The target was a SoxXA-binding protein from a Gammaproteobacteria bacterium, possibly a single domain of it. Its site was a helical surface mixing small and aliphatic side chains with charged ones, and the binder was a 116-residue nanobody. All structures here were modeled, so every effect on binding is a prediction rather than a measurement.

Target sequence: MKMKKTIFFALLCVLSVSLVYADNNQSMESDQMIKKAQATNKIAIKLKNEWRDTRKLIKSAKKAHANKDYAKALELAEEALNQATMAVEQHNSQKDKYRFLDGYEKY

Starting nanobody: EVQLQASGGGLVQAGGSLRLSCAASRSLENFLLMGWYRQAPGKQRELVASIFVNYYINYPDSVKGRFAISRDNAENTVYLQMNSLKPEDTAVYYCNTIDIDGISFWGQGTQVTVSS

Structure prediction before any mutation:
């Protein structure tokens, strides 16, 4: 009887710590993805090739993160990062423009 | 302050292979975009390969299918595997990164010479 109650209480404590740890990891992962998307989109803006929806996706990802919907925040931030990446790549593929990565200084 | 150390260049016969390495002084997770550029004498610097923070990769047609960029986060190193080398690939090769603040960093060049 005593040993079963002690094991049960120990299992509840381990489970509680695991849930908090998982929540913190999801919060950090989605926050880092939002930061990456925003920073990549700033490159697209400097190249004057920002895509239409990317800022809205970033804003929506931040709102989802603030509401602790970390799965949604991550999904939206990943799409924003994909769009920002494509915008930068679209600009860089214009061969007659000489769009070096160091061309941020020239452009 | 990011330092990039490019290495692995050399002399190789046409059809041969080389692997270039670019060791970064910081974790690669700090970079939004990493790439390799080359410059032949009398020509402008051109993109050879790029890899974004989301692992999207781009190659120009002149190297597509022959070159492969990759990254090793544990060793803070970006690689360029160059296969089926041609004399036209002769150039000085540079690695470049753009950090999360949009600041561009360049490594020293490494010479690649492909003899016919």
């Amino acid at each position: 009887m005593k040993m079963k109650k002690t094991i049960f209480f120990a299992l509840l404590c381990v489970l509680s710590v695991s849930l908090v740890y998982a929540d913190n990891n999801q919060s950090m992962e989605s926050d880092q993805m939002i930061k990456k998307a925003q920073a990549t989109n700033k490159i697209a803006i400097k190249l004057k090739n920002e895509w239409r929806d990317t800022r809205k996706l970033i804003k929506s990802a931040k709102k989802a993160h603030a509401n602790k919907d970390y799965a949604k925040a991550l999904e939206l931030a990943e799409e924003a990062l994909n769009q920002a990446t494509m915008a930068v790549e679209q600009h860089n593929s214009q061969k007659d423009k000489y769009r070096f990565l160091d061309g941020y200084e020239k452009y | 302050e990011v330092q990039l150390q490019a290495s692995g260049g050399g002399l190789v016969q046409a059809g041969g292979s080389l692997r270039l390495s670019c060791a970064a002084s910081r974790s690669l997770e700090n970079f939004l975009l990493m790439g390799w550029y080359r410059q032949a004498p009398g020509k402008q610097r051109e993109l050879v390969a790029s890899i974004f923070v989301n692992y999207y990769i781009n190659y120009p047609d002149s190297v597509k299918g022959r070159f492969a960029i990759s990254r090793d986060n544990a060793e803070n190193t970006v690689y360029l595997q160059m296969n089926s080398l041609k004399p036209e690939d002769t150039a000085v090769y540079y690695c470049n990164t753009i950090d999360i603040d949009g600041i561009s960093f360049w490594g020293q060049g490494t010479q690649v010479t492909v003899s016919s």

Numbering runs sequentially along each chain, not by an antibody scheme, and changed residues always belong to the binder. At the start, the nanobody's CDR1 loop lay against target Ala39 and Ile43, while CDR2 covered target Lys36 and the helix face from Leu81 to Glu89. Framework residues, with help from CDR1 and CDR3, met the stretch around target Leu101. Each design was compared with the reference, the best design up to that point.

The first design changed Leu33 to Ile and Tyr56 to Phe. Leu33 had rested on target Leu101, and Tyr56 on target Thr85, Met86 and Glu89. Predicted binding improved, and this became the reference. Ile33 grazed target Ile43 and Val88, while Phe56 stayed on Thr85 and Glu89. The tyrosine hydroxyl seemed dispensable, though either change could have supplied the gain.

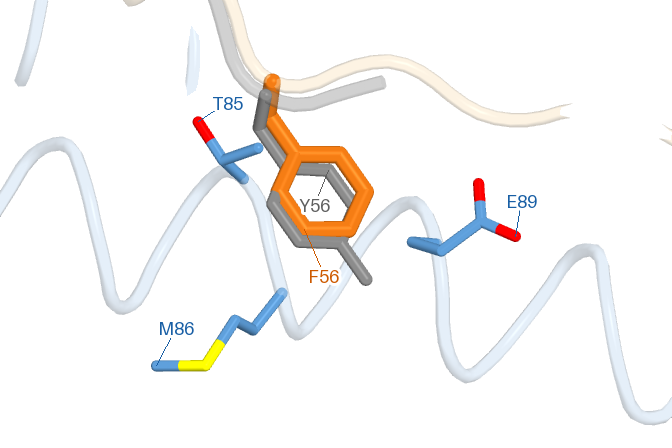
Tyr56 to Phe, with the old side chain gray, the new one orange, and target Thr85, Met86 and Glu89 blue. These views use one predicted model apiece and draw its polar contacts as dashes; the text follows the consensus of the predictions, so the two can differ.

Next, Phe56 to Trp enlarged the ring lying on target Thr85 and Glu89, and Asp101 to Glu lengthened a CDR3 residue with no steady partner. By the model, this design was far less likely to bind. It could not be placed reliably on the target, so crowding by the indole is only a guess.

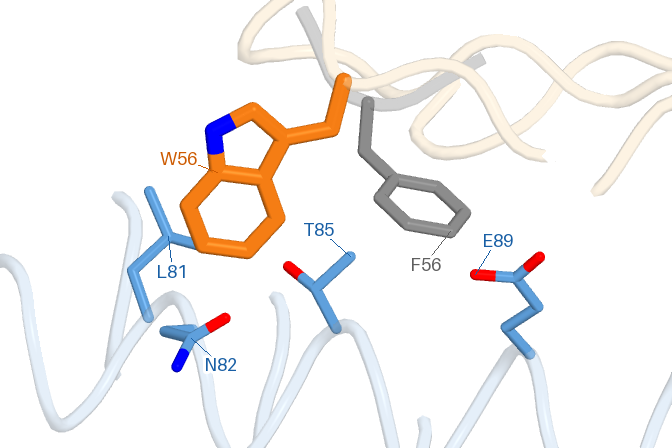
Phe56 to Trp beside target Leu81, Asn82, Thr85 and Glu89.

Phe52 to Tyr came with Ile100 to Val. Phe52, in CDR2, had pressed against target Thr85 and Val88, and Ile100, in CDR3, had brushed target Lys35 and Ala39. Predicted binding fell sharply. No dependable complex emerged to show whether the added hydroxyl or the shortened side chain was responsible.

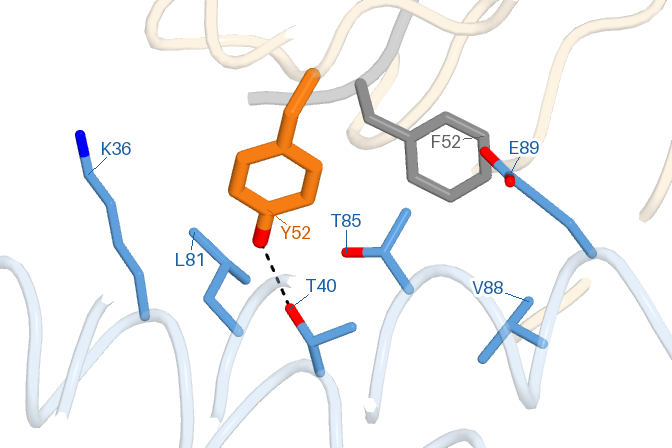
Phe52 to Tyr with target residues including Thr85, Val88 and Glu89.

Another design changed Leu32 to Asn and Asn54 to Tyr. Leu32 had contacted target Ala39, while Asn54 had sat on target Leu81 and Thr85, hydrogen bonding to the latter. Predicted binding was greatly reduced, and the binding geometry was uncertain. Losing a nonpolar contact, or putting a bulky ring in place of a compact amide, could each have been costly.

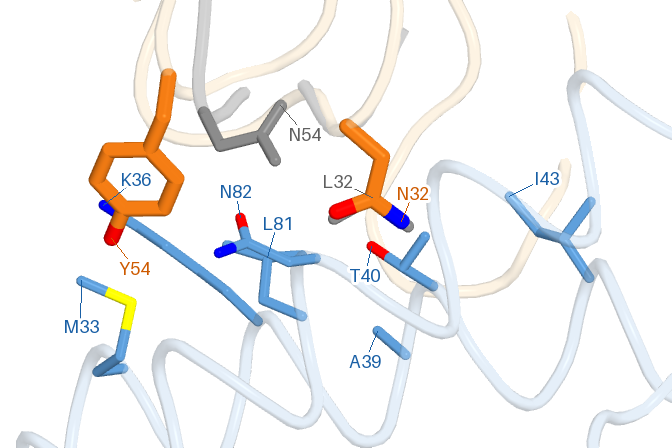
Leu32 to Asn and Asn54 to Tyr, overlaid on the earlier pose near target Ala39, Ile43 and Leu81.

Phe52 to Leu removed the ring from target Thr85 and Val88, while Asp101 to Asn neutralized a residue without stable contacts. The model rated binding much less likely and found no convincing arrangement. Leucine, although hydrophobic, may not have replaced the ring's broad, flat face.

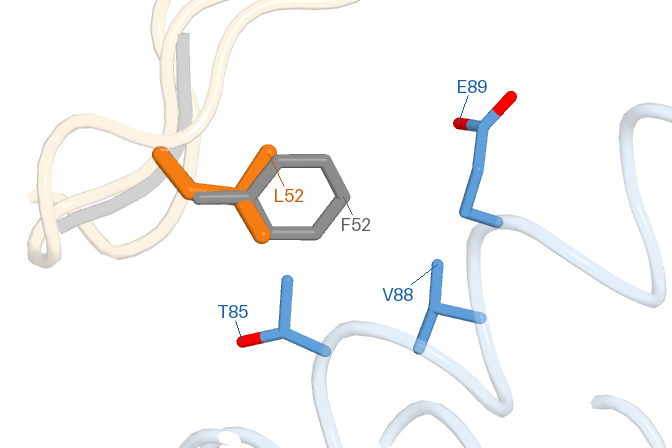
Phe52 to Leu, overlaid on the earlier pose beside target Thr85, Val88 and Glu89.

Glu29 to Arg reversed a CDR1 charge that skimmed target Lys36, and Phe52 to Thr shrank the side chain over target Thr85 and Val88. A large drop in predicted binding followed, with no trustworthy structure. Repulsion from the lysine and lost aromatic packing were both plausible causes.

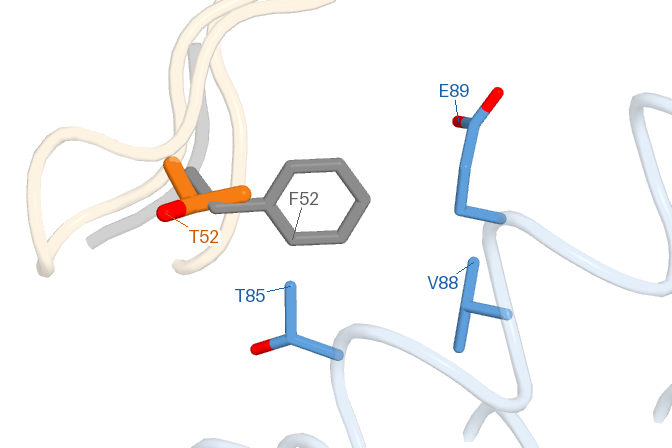
Phe52 to Thr, superimposed on the earlier pose with target Thr85, Val88 and Glu89.

Gly102 to Val and Ser104 to Glu altered CDR3 positions that had made no lasting contact with the target. Predicted binding improved greatly, and both changes entered the reference. Val102 nestled against target Lys42 and Ile43, Glu104 formed a salt bridge with target Arg99, and binder Ile100 gained packing on target Lys36. Added nonpolar contact and charge pairing may both have helped, but their shares could not be separated.

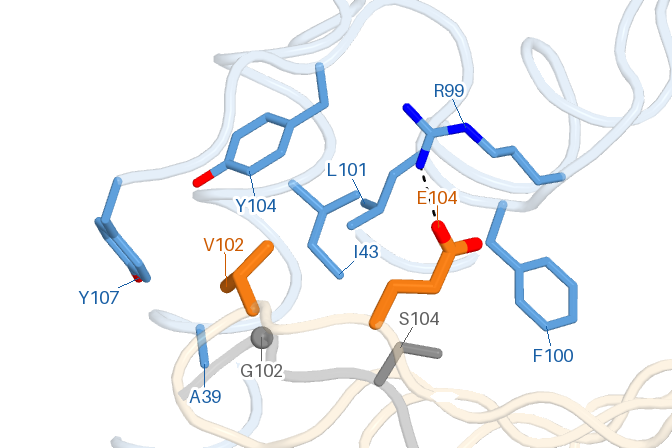
Gly102 to Val and Ser104 to Glu with target residues including Ala39, Ile43 and Arg99.

Asn54 to His was then paired with Ile98 to Gly. Asn54 had hydrogen bonded to target Thr85, and Ile98, in CDR3, had leaned on target Ile43, Phe100 and Leu101. This design was far less likely to bind, by the model, and its placement was unresolved. Glycine presumably left a hydrophobic gap, and histidine may have fitted the asparagine's niche poorly.

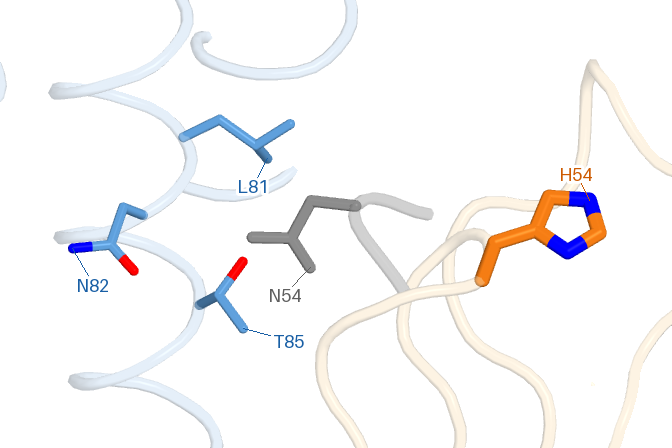
Asn54 to His, overlaid on the earlier pose near target Leu81, Asn82 and Thr85.

Glu29 to Asp and Asn58 to Ser each shortened a polar side chain. Glu29 had grazed target Lys36, and Asn58, in CDR2, had both packed against and hydrogen bonded to target Glu89. Predicted binding improved, making this the reference. Asp29 kept the light touch, Ser58 kept the hydrogen bond, and binder Phe56 now also reached target Met86. The smaller serine perhaps let the nearby ring settle, although neither change was tested alone.

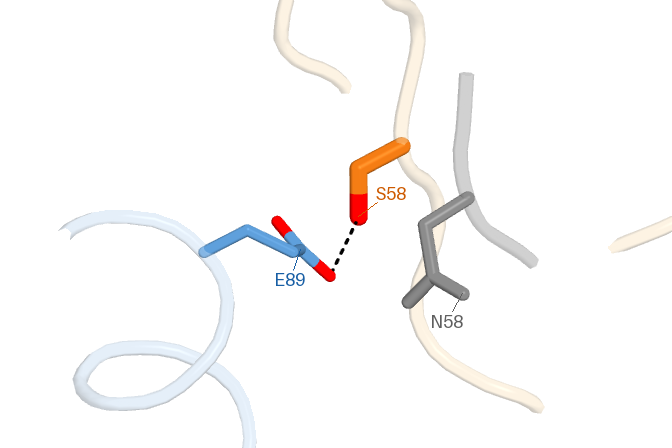
Asn58 to Ser opposite target Glu89.

The same positions then took Asp29 to Ser, beside target Lys36, and Ser58 to Thr, at the hydrogen bond to target Glu89. Binding became less likely in the model. Ser29 still brushed the lysine, but Thr58 touched the glutamate without hydrogen bonding, suggesting that its extra methyl group misaligned the hydroxyl.

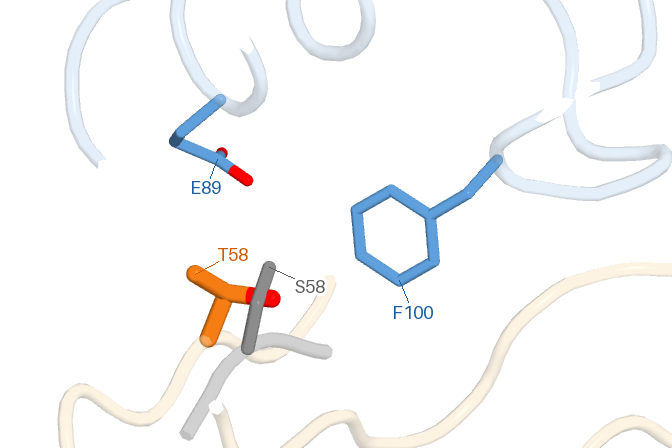
Ser58 to Thr with target Glu89 and Phe100.

Phe52 to Tyr returned, now with Ile100 to Leu. Phe52 had covered target Thr85 and Val88, and Ile100 target Lys36 and Ala39. Predicted binding was essentially unchanged, so the reference stood. Tyr52 kept its packing and added hydrogen bonds to the side chain and backbone of target Glu89, but Leu100 only skimmed target Ala39, and binder Val102 lost that contact. Gains in CDR2 may have offset losses in CDR3. Tyrosine was evidently tolerable in this background.

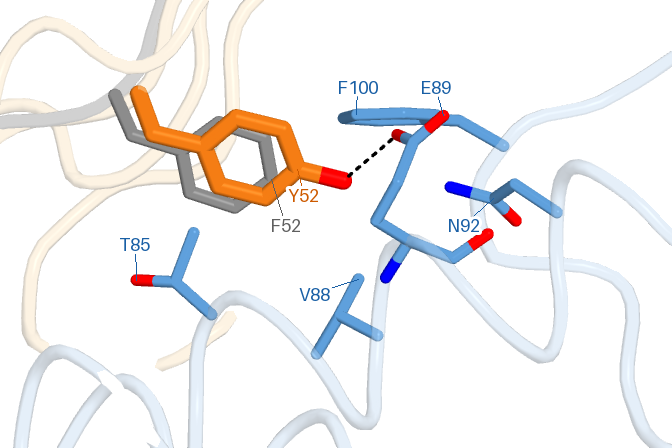
Phe52 to Tyr among target Thr85, Val88, Glu89, Asn92 and Phe100.

Phe56 to Asn accompanied Val102 to Tyr. Phe56 had spanned target Thr85, Met86 and Glu89, and Val102 target Ala39, Lys42 and Ile43. The model made binding far less likely. Asn56 retained only Thr85, whereas Tyr102 kept the valine's partners, though binder Ile100 slipped off Ala39. Reduced coverage at position 56 was a likely cause, possibly compounded by crowding in CDR3.

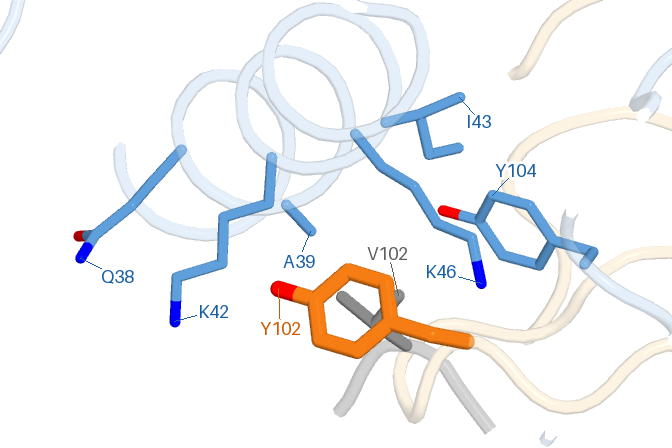
Val102 to Tyr with target residues including Ala39, Lys42, Ile43 and Lys46.

Within CDR2, Val53 to Thr was combined with Asn54 to Ile. Val53 had lain against target Lys36 and Leu81, and Asn54 against target Leu81 and Thr85. Predicted binding dropped steeply, leaving no reliable complex to inspect. The pair put a hydroxyl into a nonpolar contact and removed a hydrogen-bonding amide, and either might have hurt.

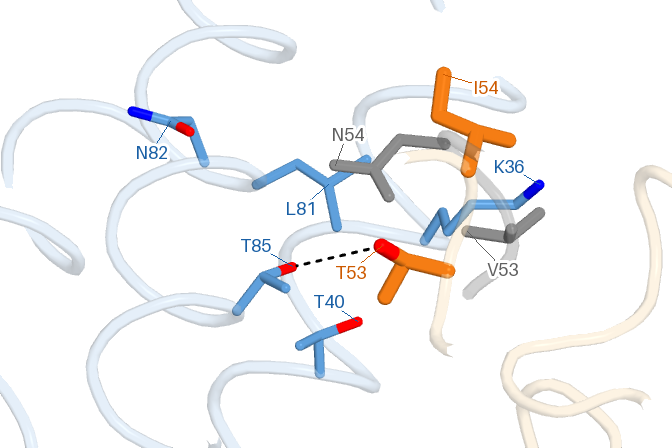
Val53 to Thr and Asn54 to Ile near target Lys36, Leu81 and Thr85.

Phe52 to Gln and Phe56 to Ile replaced the rings that together covered target Thr85, Met86, Val88 and Glu89. The result was much less likely to bind, by the model. Gln52 kept the old partners and hydrogen bonded to the backbone of target Thr85, but Ile56 missed Met86. Binder Asn54 also lost target Leu81, Ser58 its hydrogen bond, and Ile100 target Ala39. The rings may therefore have helped seat their neighbors, a role that a new hydrogen bond did not fill.

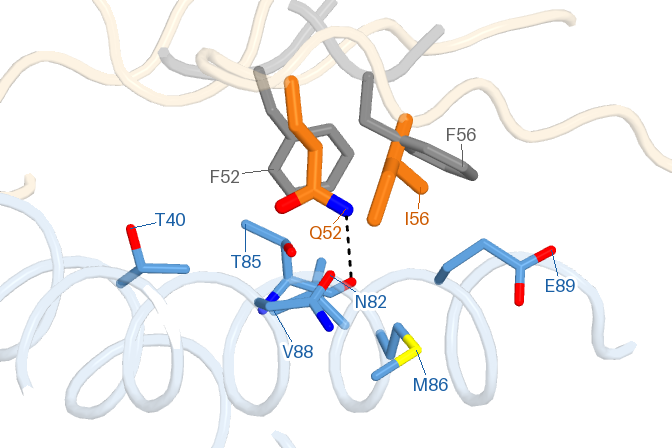
Phe52 to Gln and Phe56 to Ile over target Thr85, Met86, Val88 and Glu89.

Leu32 to Gln was tried with Phe56 to Arg. Leu32 had touched target Lys36, Ala39 and Ile43, and Phe56 target Thr85, Met86 and Glu89. Predicted binding was reduced. Gln32 hydrogen bonded to target Thr40, and Arg56 kept the ring's partners while forming a salt bridge with Glu89. However, binder Gln32 and Ile100 no longer packed against target Lys36, nor Val102 against Ala39. The new polar bonds perhaps failed to repay that loss and the cost of shedding water.

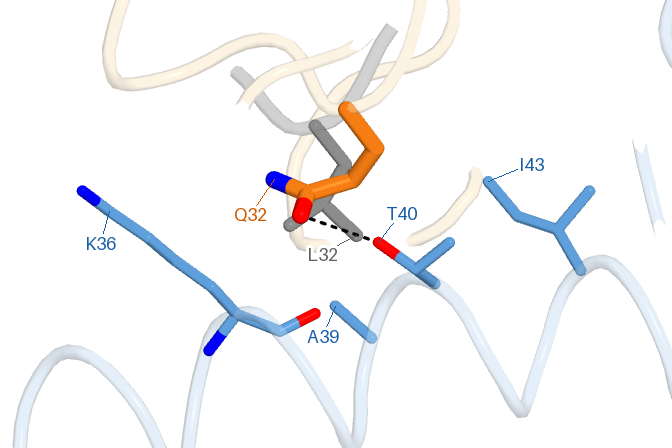
Leu32 to Gln beside target Lys36, Ala39, Thr40 and Ile43.

Phe56 to Tyr restored the original ring over target Thr85, Met86 and Glu89, while Ser58 to Leu replaced the hydroxyl bonded to that glutamate. Predicted binding was sharply reduced. Tyr56 held the same partners, Leu58 lay against target Glu89, Tyr98 and Phe100, and binder Leu32 lost target Ile43. Covering a carboxylate without offering it a hydrogen bond was probably unfavorable, though the tyrosine may have contributed.

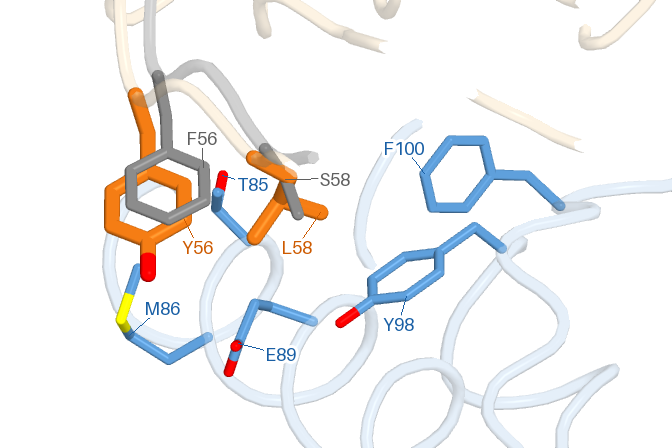
Phe56 to Tyr and Ser58 to Leu with target Thr85, Met86, Glu89, Tyr98 and Phe100.

Another pairing was Phe52 to Asn, over target Thr85 and Val88, with Val102 to Ile, against target Ala39, Lys42 and Ile43. In the model, binding was far less likely and no orientation was convincing. Since position 102 had kept its contacts even as tyrosine, the missing ring at 52 was the stronger suspect.

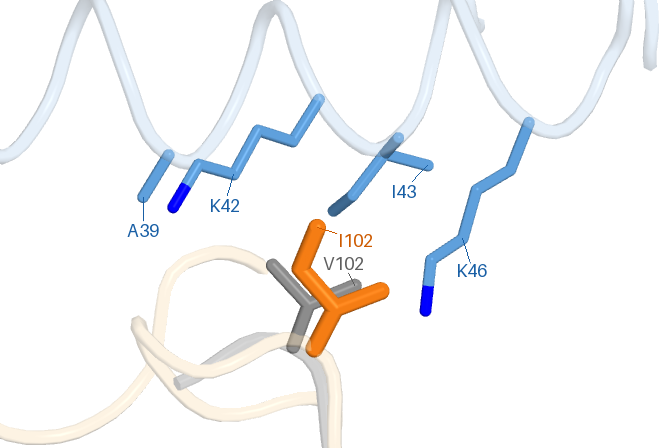
Val102 to Ile, overlaid on the earlier pose near target Ala39, Lys42, Ile43 and Lys46.

Leu32 to Glu and Asn54 to Asp introduced acids where leucine had met target Lys36, Ala39 and Ile43, and asparagine target Leu81 and Thr85. Predicted binding fell greatly, and the complex could not be modeled with confidence. Burying charges against largely nonpolar surfaces was a plausible penalty, even with a lysine nearby.

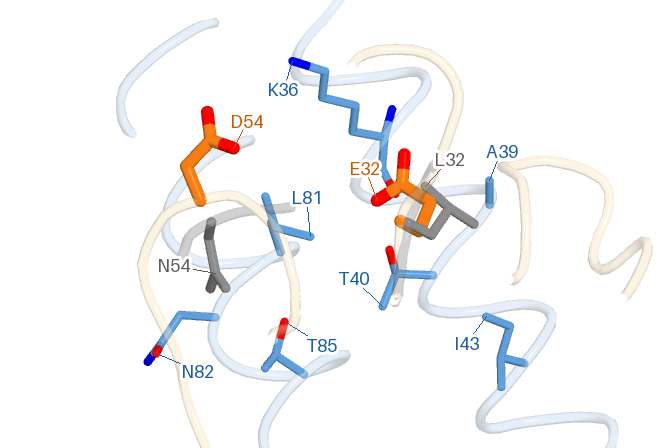
Leu32 to Glu and Asn54 to Asp, superimposed on the earlier pose near target Lys36, Ala39, Ile43, Leu81 and Thr85.

The best design overall was the ninth, carrying Glu29 to Asp, Leu33 to Ile, Tyr56 to Phe, Asn58 to Ser, Gly102 to Val and Ser104 to Glu. By the model it was far more likely to bind than the start, and its interface was predicted with confidence.

Final nanobody: EVQLQASGGGLVQAGGSLRLSCAASRSLDNFLIMGWYRQAPGKQRELVASIFVNYFISYPDSVKGRFAISRDNAENTVYLQMNSLKPEDTAVYYCNTIDIDVIEFWGQGTQVTVSS

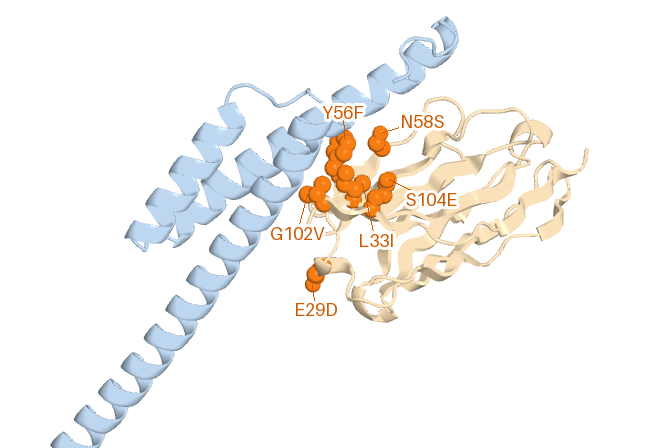
The whole final complex, with the target pale blue, the binder pale orange, and side chains that differ from the start as orange spheres.

Because changes always came in pairs, preferences at single positions remain inferences. On the target helix from Leu81 to Glu89, the predictions favored aromatic rings flanked by small hydrogen-bonding side chains: Phe at binder position 52, with Tyr tolerated in one setting, Phe at 56, Asn54 bonding to target Thr85, and Ser58 bonding to target Glu89. On the target helix from Lys36 to Ile43, they favored aliphatic packing from binder Leu32, Ile33, Val53, Ile98, Ile100 and Val102. Acids at binder positions 29 and 104 accompanied gains, although the salt bridge to target Arg99 was not among the final interface's main contacts. The predictions argued against removing the rings at 52 and 56, replacing Asn54, giving up the hydrogen bond at 58, or trading nonpolar packing for polar or charged groups, even when those groups found new partners.